Engineer: The target is a cupin domain-containing protein from Eubacteriales: MNTVNMRLIPITPFKDSRGSLKKILKKSNMSKDLNIDEAYVLYSEKGAIRGNHYHKETTEYFCVLKGSIKFAMKGFGKEYIEEISIHEGDNIVIEVPPLTAHAIINEEDEKAIVLVLSTREYDENSTDTYKEVLY

The starting nanobody, numbered sequentially along its chain, is: DVQLVESGGGLVQAGGSLGLSCAASGTSYKWFLMGWYRQAPGKQREMVATSTNQGDTDYADSAKGRFTISRDNAKNTVYLQMNSLKPEDTAVYYCNYLAFRKDKRNKSYWGQGTQVTVSS

This is the structural model for those sequences.
Amino acid sequence: MNTVNMRLIPITPFKDSRGSLKKILKKSNMSKDLNIDEAYVLYSEKGAIRGNHYHKETTEYFCVLKGSIKFAMKGFGKEYIEEISIHEGDNIVIEVPPLTAHAIINEEDEKAIVLVLSTREYDENSTDTYKEVLY
Amino acid sequence: DVQLVESGGGLVQAGGSLGLSCAASGTSYKWFLMGWYRQAPGKQREMVATSTNQGDTDYADSAKGRFTISRDNAKNTVYLQMNSLKPEDTAVYYCNYLAFRKDKRNKSYWGQGTQVTVSS
Repeated sequence: MNTVNMRLIPITPFKDSRGSLKKILKKSNMSKDLNIDEAYVLYSEKGAIRGNHYHKETTEYFCVLKGSIKFAMKGFGKEYIEEISIHEGDNIVIEVPPLTAHAIINEEDEKAIVLVLSTREYDENSTDTYKEVLY
Repeated sequence: DVQLVESGGGLVQAGGSLGLSCAASGTSYKWFLMGWYRQAPGKQREMVATSTNQGDTDYADSAKGRFTISRDNAKNTVYLQMNSLKPEDTAVYYCNYLAFRKDKRNKSYWGQGTQVTVSS
């Protein structure tokens, strides 16, 4: 049915008179035996395209904190590109496993803010990043 | 358009159980989330449980341990098993289908609702 191995993980904000809290990622929602080694925030301007790559060993988790992002994805060796748009209020974390090419696109006027959690710390001298242009 | 048909509501005594089902028909989406929301008189509609088309789930705190959401992908149907029911679970229960789209904001479809009444 799905041509890519990504997962959508639903989350529910806790709300009260003080505001709201989102538990972005719990160990119980992660694929087995993974650890988060790096977290960062992506500030995506109108028209920005990030990614256009896949990883051989790294799993990444994406959560749109503000604005909207189009995710383009393709499984390794597959022919078709899947695309979906996620908005801050959708309350979804996207798990992108290894061998899933992905691009992260802001086509809206509003700047987007995306939290990214990665199972591998980035090292520019020993990357797990392989270019594959989707978008 | 997605059309939703809920069933399974009714009257039940406190401590009892009730199963709800919701069948989705019409437009097909590859990426979607279905769930159950409820609205008691004078209150805002609140999430009870959700499930993605891949089976990942989430629950409101009030439902954890008592309610179970499940799916039949072949029938495009979601179920809510409600156990240990309390009078405060009395509400109209609505099925929701949230479709993730390529070039547009998501699209939410709602059922007409089914009444669940829990007597003391």

Analyst: All structures and outcomes here are computed predictions, not measurements.

Engineer: The binder's Gln54, in CDR2, rests against target Arg7 and hydrogen-bonds to the backbone of Met6 and Leu8. Is Q54W expected to enhance or reduce affinity?

Analyst: It is expected to reduce it sharply. No reliable binding arrangement emerges. The bulky indole may not fit so close to the target backbone.

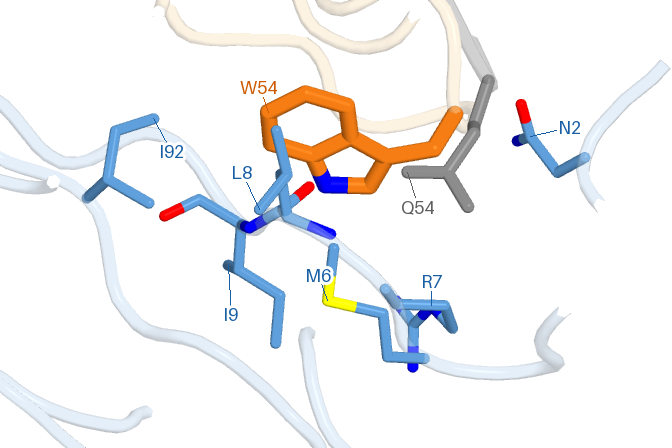
Q54W is overlaid on the parent's pose near target Met6, Arg7 and Leu8, with the old side chain gray, the new one orange and target residues blue. In every panel, a dashed line is a polar contact in that particular model; the text goes by what most predictions agree on, which may be fewer bonds.

Engineer: In CDR1, Trp31 lies against target Asn2, Val4, Met6, Leu8 and Ile84. Is W31M better, worse or a tie?

Analyst: Predicted to be far worse, with no dependable placement on the target. Flexible methionine probably cannot replace a broad ring over this largely hydrophobic patch.

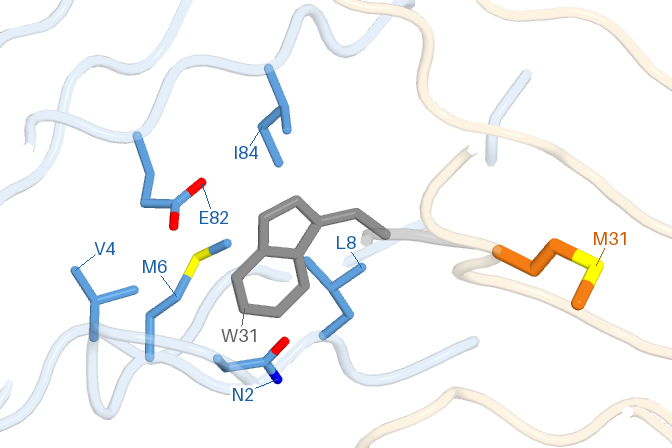
W31M is overlaid on the parent's pose beside target Val4, Met6, Leu8 and Ile84.

Engineer: Arg101 in CDR3 shares a backbone-to-backbone hydrogen bond with target Ser85. Is R101F likely to reinforce the interaction?

Analyst: Yes, it is predicted to, and this candidate becomes the parent sequence. Phe101 keeps that bond. Elsewhere, binder Leu33 meets target Ile92, binder Met47 meets target Pro13, and binder Asp58 forms a salt bridge with target Lys26. The ring itself gains no contact, so the benefit may be indirect.

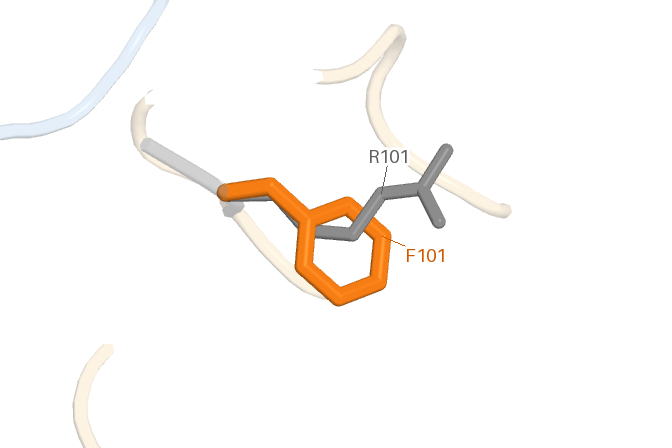
R101F is shown with no target residue near enough to draw.

Engineer: CDR2's Thr50 grazes target Pro10, and CDR3's Arg105 leans on target His87. Would T50Y/R105N bind less well than the parent sequence?

Analyst: Yes, less well in the prediction. Tyr50 still only grazes Pro10, and Asn105 has no lasting contact. Binder Lys104 picks up target His87 and Glu108, but binder Asp103 loses its salt bridge to target Lys70. Shortening residue 105 may shift CDR3, though neither edit is tested alone.

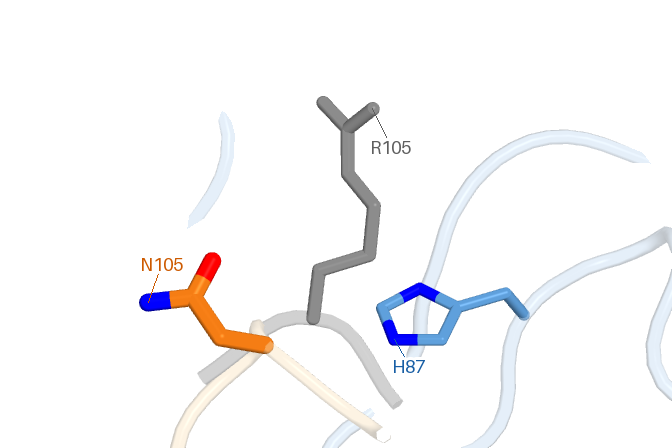
R105N is shown beside target His87.

Engineer: Thr52 in CDR2 sits against target Leu8 and Pro10. Tighter or looser binding after T52S?

Analyst: Tighter, as modelled, so the edit joins the parent sequence. Ser52 only brushes Leu8, while binder Thr50 settles onto Pro10. Removing a methyl group may give CDR2 room to adjust, but some contacts elsewhere disappear, so the explanation is incomplete.

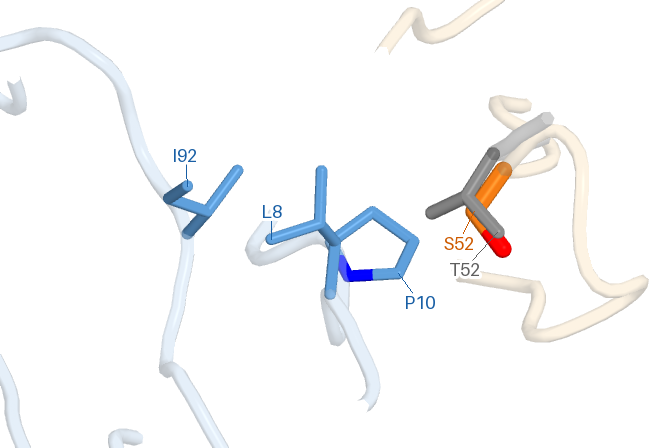
T52S is shown with target Leu8, Pro10 and Ile92.

Engineer: Asp56 in CDR2 forms a salt bridge with target Arg7. What does D56L do to binding?

Analyst: Decline, and the predicted drop is large. Leu56 contacts target Ile9 but cannot pair with Arg7's charge, and binder Arg105 loses a hydrogen bond to target His87. Hydrophobic contact seems a poor substitute for this salt bridge.

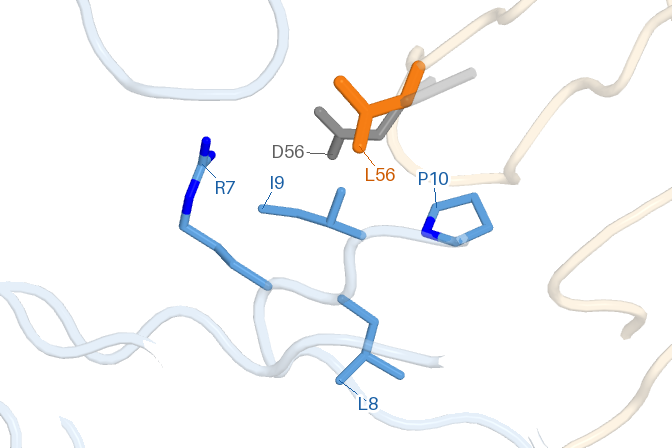
D56L is shown along target Arg7, Leu8, Ile9 and Pro10.

Engineer: CDR3's Leu98 makes only glancing contact with target Asp90. Should L98V enhance or reduce affinity?

Analyst: It is expected to reduce it greatly, and no convincing complex emerges. So slight a contact does not explain that. Leucine may support the shape of CDR3 in a way that shorter, beta-branched valine cannot.

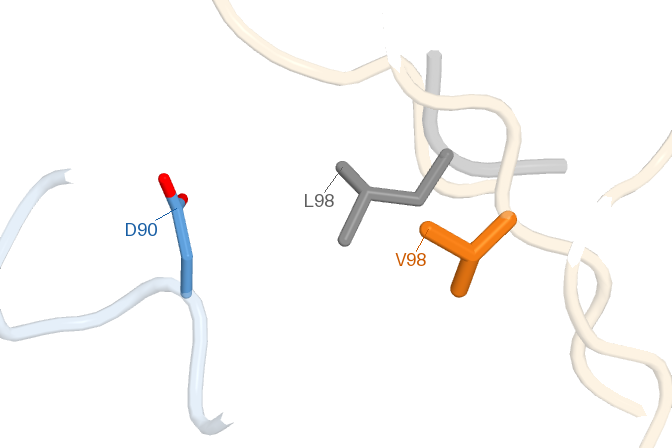
L98V is shown near target Asp90.

Engineer: CDR1's Ser28 has no stable target contact. In CDR2, Thr50 touches target Pro10, and Gln54 bonds to the backbone of Met6 and Leu8. CDR3's Lys102 touches target Glu83 and bonds through its backbone to Ser85. How would you tag S28I/T50S/Q54T/K102A: better, worse or tie?

Analyst: Better, by prediction, and all four edits carry forward. Ile28 makes no lasting contact, while Ser50 and Ala102 preserve the old ones. Thr54 lies against Arg7 and Leu8 and keeps the Leu8 backbone bond, and binder Ser52 now bonds to that backbone too. Small polar residues may fit this strand well, but no single edit can be credited.

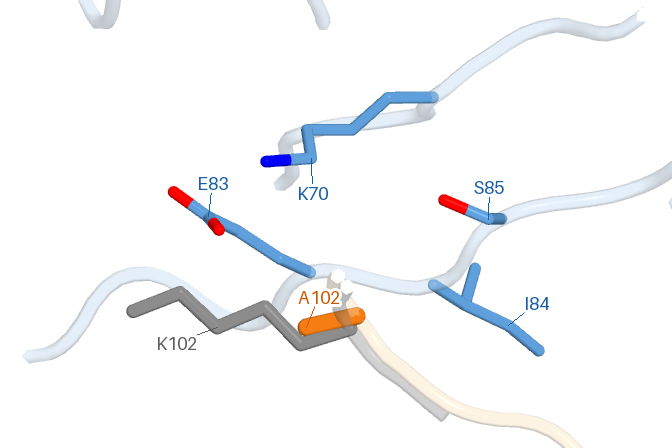
K102A is shown with target Lys70, Glu83, Ile84 and Ser85.

Engineer: Binder Ala102 now holds those contacts with target Glu83 and Ser85. Is A102R likely to strengthen the interaction?

Analyst: No, it is predicted to stay much the same, so alanine remains. Arg102 keeps both contacts but brings positive charge near target Lys70. The backbone bond, common to lysine, alanine and arginine here, probably matters more than the side chain.

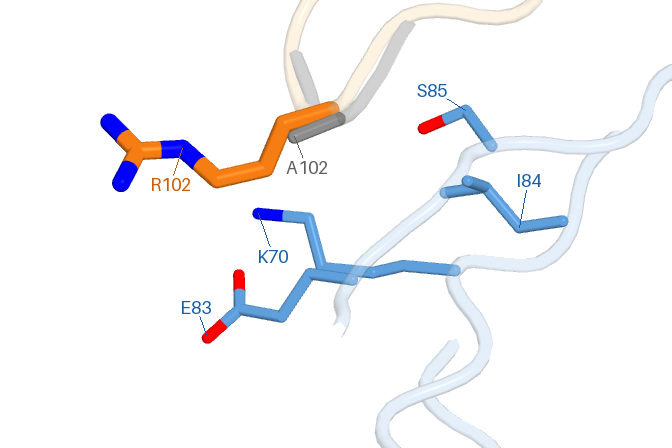
A102R is shown near target Lys70, Glu83 and Ser85.

Engineer: Binder Trp31 covers its hydrophobic patch and target Glu82. In CDR2, Asn53 skims target Asn2 and Leu8, Thr54 bonds to Leu8's backbone, and Asp56 pairs with Arg7. Would W31L/N53T/T54V/D56Y bind less well than the parent sequence?

Analyst: Yes, weaker binding is predicted. Leu31 reaches only target Val4, Met6 and Ile84, and neither Thr53 nor Val54 holds a contact. Tyr56 finds target Ile9, Asn29 and Glu95 but gives up the salt bridge. Reduced coverage and lost polar anchors could both contribute.

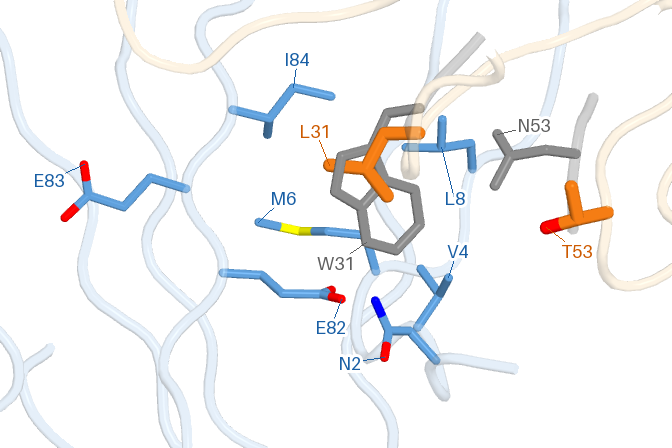
W31L/N53T is shown with target Asn2, Val4, Met6, Leu8 and Ile84.

Engineer: CDR2's Asp58 touches target Pro10, hydrogen-bonds to Thr12 and pairs with Lys26. Binder Arg105 rests on target His87. Tighter or looser after D58L/R105Q?

Analyst: Neither, really, in the prediction, so the parent sequence stands. Leu58 lies along target Pro10, Ile11 and Thr12, while Gln105 hardly reaches His87. Nonpolar contact may offset the lost polar bonds, though the two edits could also mask each other.

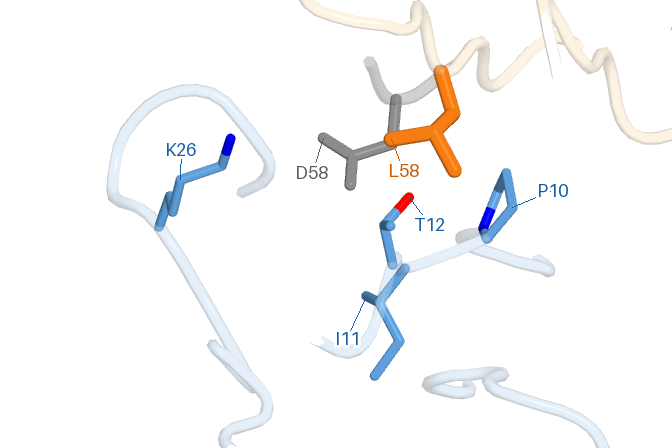
D58L is shown with target Pro10, Ile11, Thr12 and Lys26.

Engineer: Binder Trp31 spans the patch around target Met6, and Leu33, also in CDR1, touches target Ile92. Binder Asn53 skims Asn2 and Leu8, and Phe101 bonds to Ser85's backbone. What is the binding consequence of W31Y/L33I/N53S/F101R?

Analyst: Essentially none is predicted, and the candidate is set aside. Tyr31 contacts target Met6, Leu8 and Ile84 and hydrogen-bonds to Glu82. Ile33 touches target Pro10 and Ile92, Ser53 brushes Leu8, and Arg101 retains the backbone bond. Another aromatic seems tolerable at 31. Since R101F helps alone, the other edits may be compensating for its reversal.

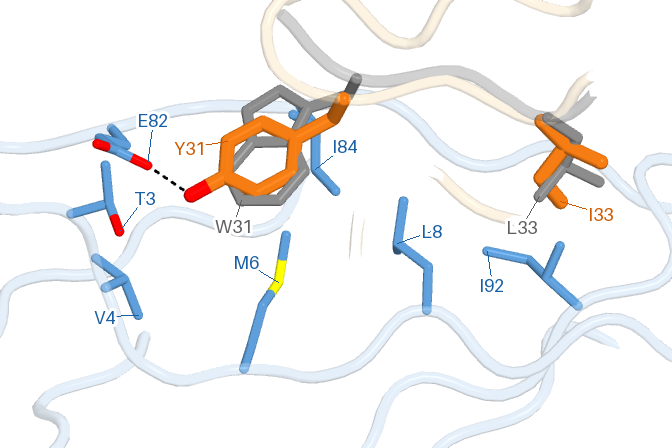
W31Y/L33I is shown with target Met6, Leu8, Glu82, Ile84 and Ile92.

Engineer: CDR3's Asp103 pairs with target Lys70, close to the acidic Glu83 and Glu107. Is D103E expected to raise or lower affinity?

Analyst: It is expected to do neither, so aspartate stays. Glu103 has the same salt bridge and acidic neighbours, which presumably preserves the balance of attraction and repulsion.

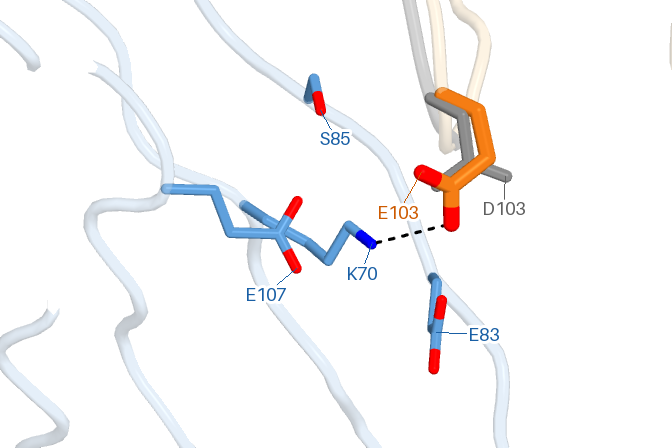
D103E is shown among target Lys70, Glu83, Ser85 and Glu107.

Engineer: Binder Leu33 contacts target Ile92, and binder Ser50 contacts target Pro10. Better, worse or tie for L33I/S50L?

Analyst: Better, as computed, making this the parent sequence. Ile33 turns to target Leu8, and Leu50 sits on Pro10. Binder Trp31 and Asp56 lose contact with Leu8, and Asp58 loses its bridge to target Lys26. Leucine may suit proline's nonpolar ring better than serine does, but the edits' effects are not separated.

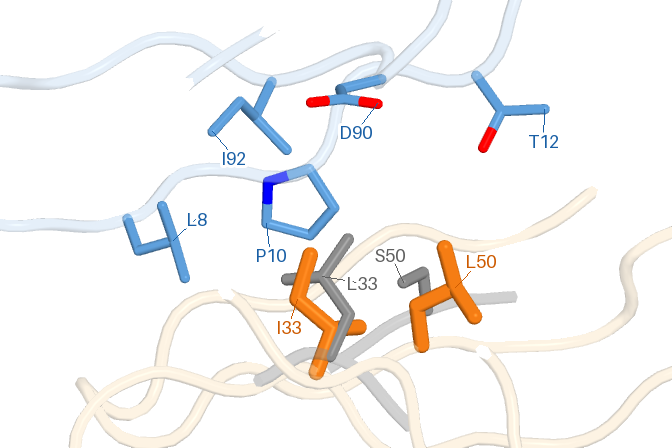
L33I/S50L is shown with target Leu8, Pro10 and Ile92.

Engineer: In CDR2, Leu50 rests on target Pro10, Ser52 bonds to Leu8's backbone, and Asp56 pairs with Arg7. CDR3's Asp103 now just grazes target Ser85. Is L50F/S52K/D56E/D103F likely to reinforce the interaction?

Analyst: No, it is predicted to undermine it severely. There is no trustworthy complex from which to read contacts. All four side chains grow, so crowding, especially along CDR2, is plausible, though the blame cannot be assigned.

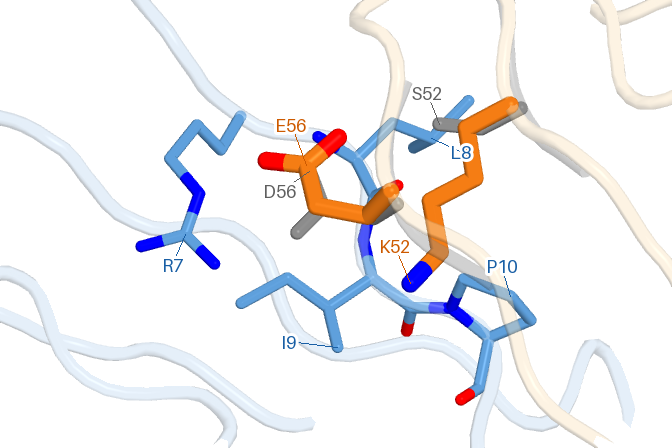
S52K/D56E is overlaid on the parent's pose along target Arg7, Leu8, Ile9 and Pro10.

Engineer: Which candidate comes out best overall?

Analyst: The one carrying S28I/L33I/T50L/T52S/Q54T/R101F/K102A relative to the start. Its interface is modelled with confidence, and it is predicted to bind far better than the starting nanobody: DVQLVESGGGLVQAGGSLGLSCAASGTIYKWFIMGWYRQAPGKQREMVALSSNTGDTDYADSAKGRFTISRDNAKNTVYLQMNSLKPEDTAVYYCNYLAFFADKRNKSYWGQGTQVTVSS

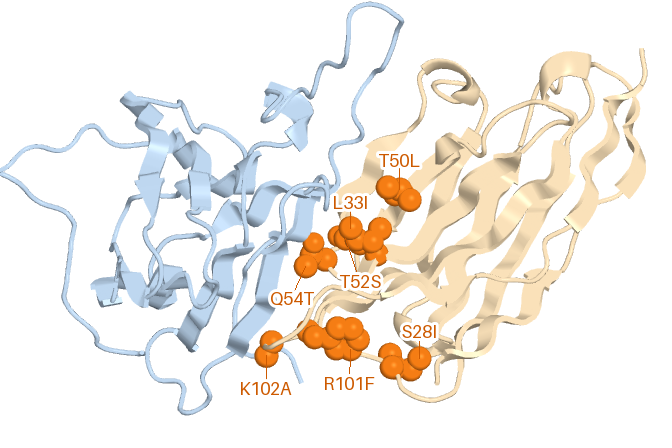
The final complex shows the target in pale blue and the binder in pale orange, with side chains that differ from the start as orange spheres.

Engineer: What does this target want from a binder?

Analyst: The predictions favor aromatic cover for its hydrophobic surface: binder Trp31 over target Val4, Met6 and Ile84, and binder Phe100, which is never varied, over Leu8, Ile84, Ile86 and Ile92. Along the target strand from Arg7 to Pro10, they favor small hydroxyl-bearing residues at binder positions 52 and 54, aspartate at 56 facing Arg7, and aliphatic residues at 33 and 50. The choices at 33, 50 and 54 rest on combined edits.

In CDR3, the backbones of 101 and 102 hold target Ser85, with phenylalanine preferred at 101 and alanine sufficient at 102. Either acid serves at 103, and 98 is best left as leucine. The predictions argue against losing the ring at 31, putting a bulky residue at 54, removing the charge at 56, or enlarging several CDR2 side chains together.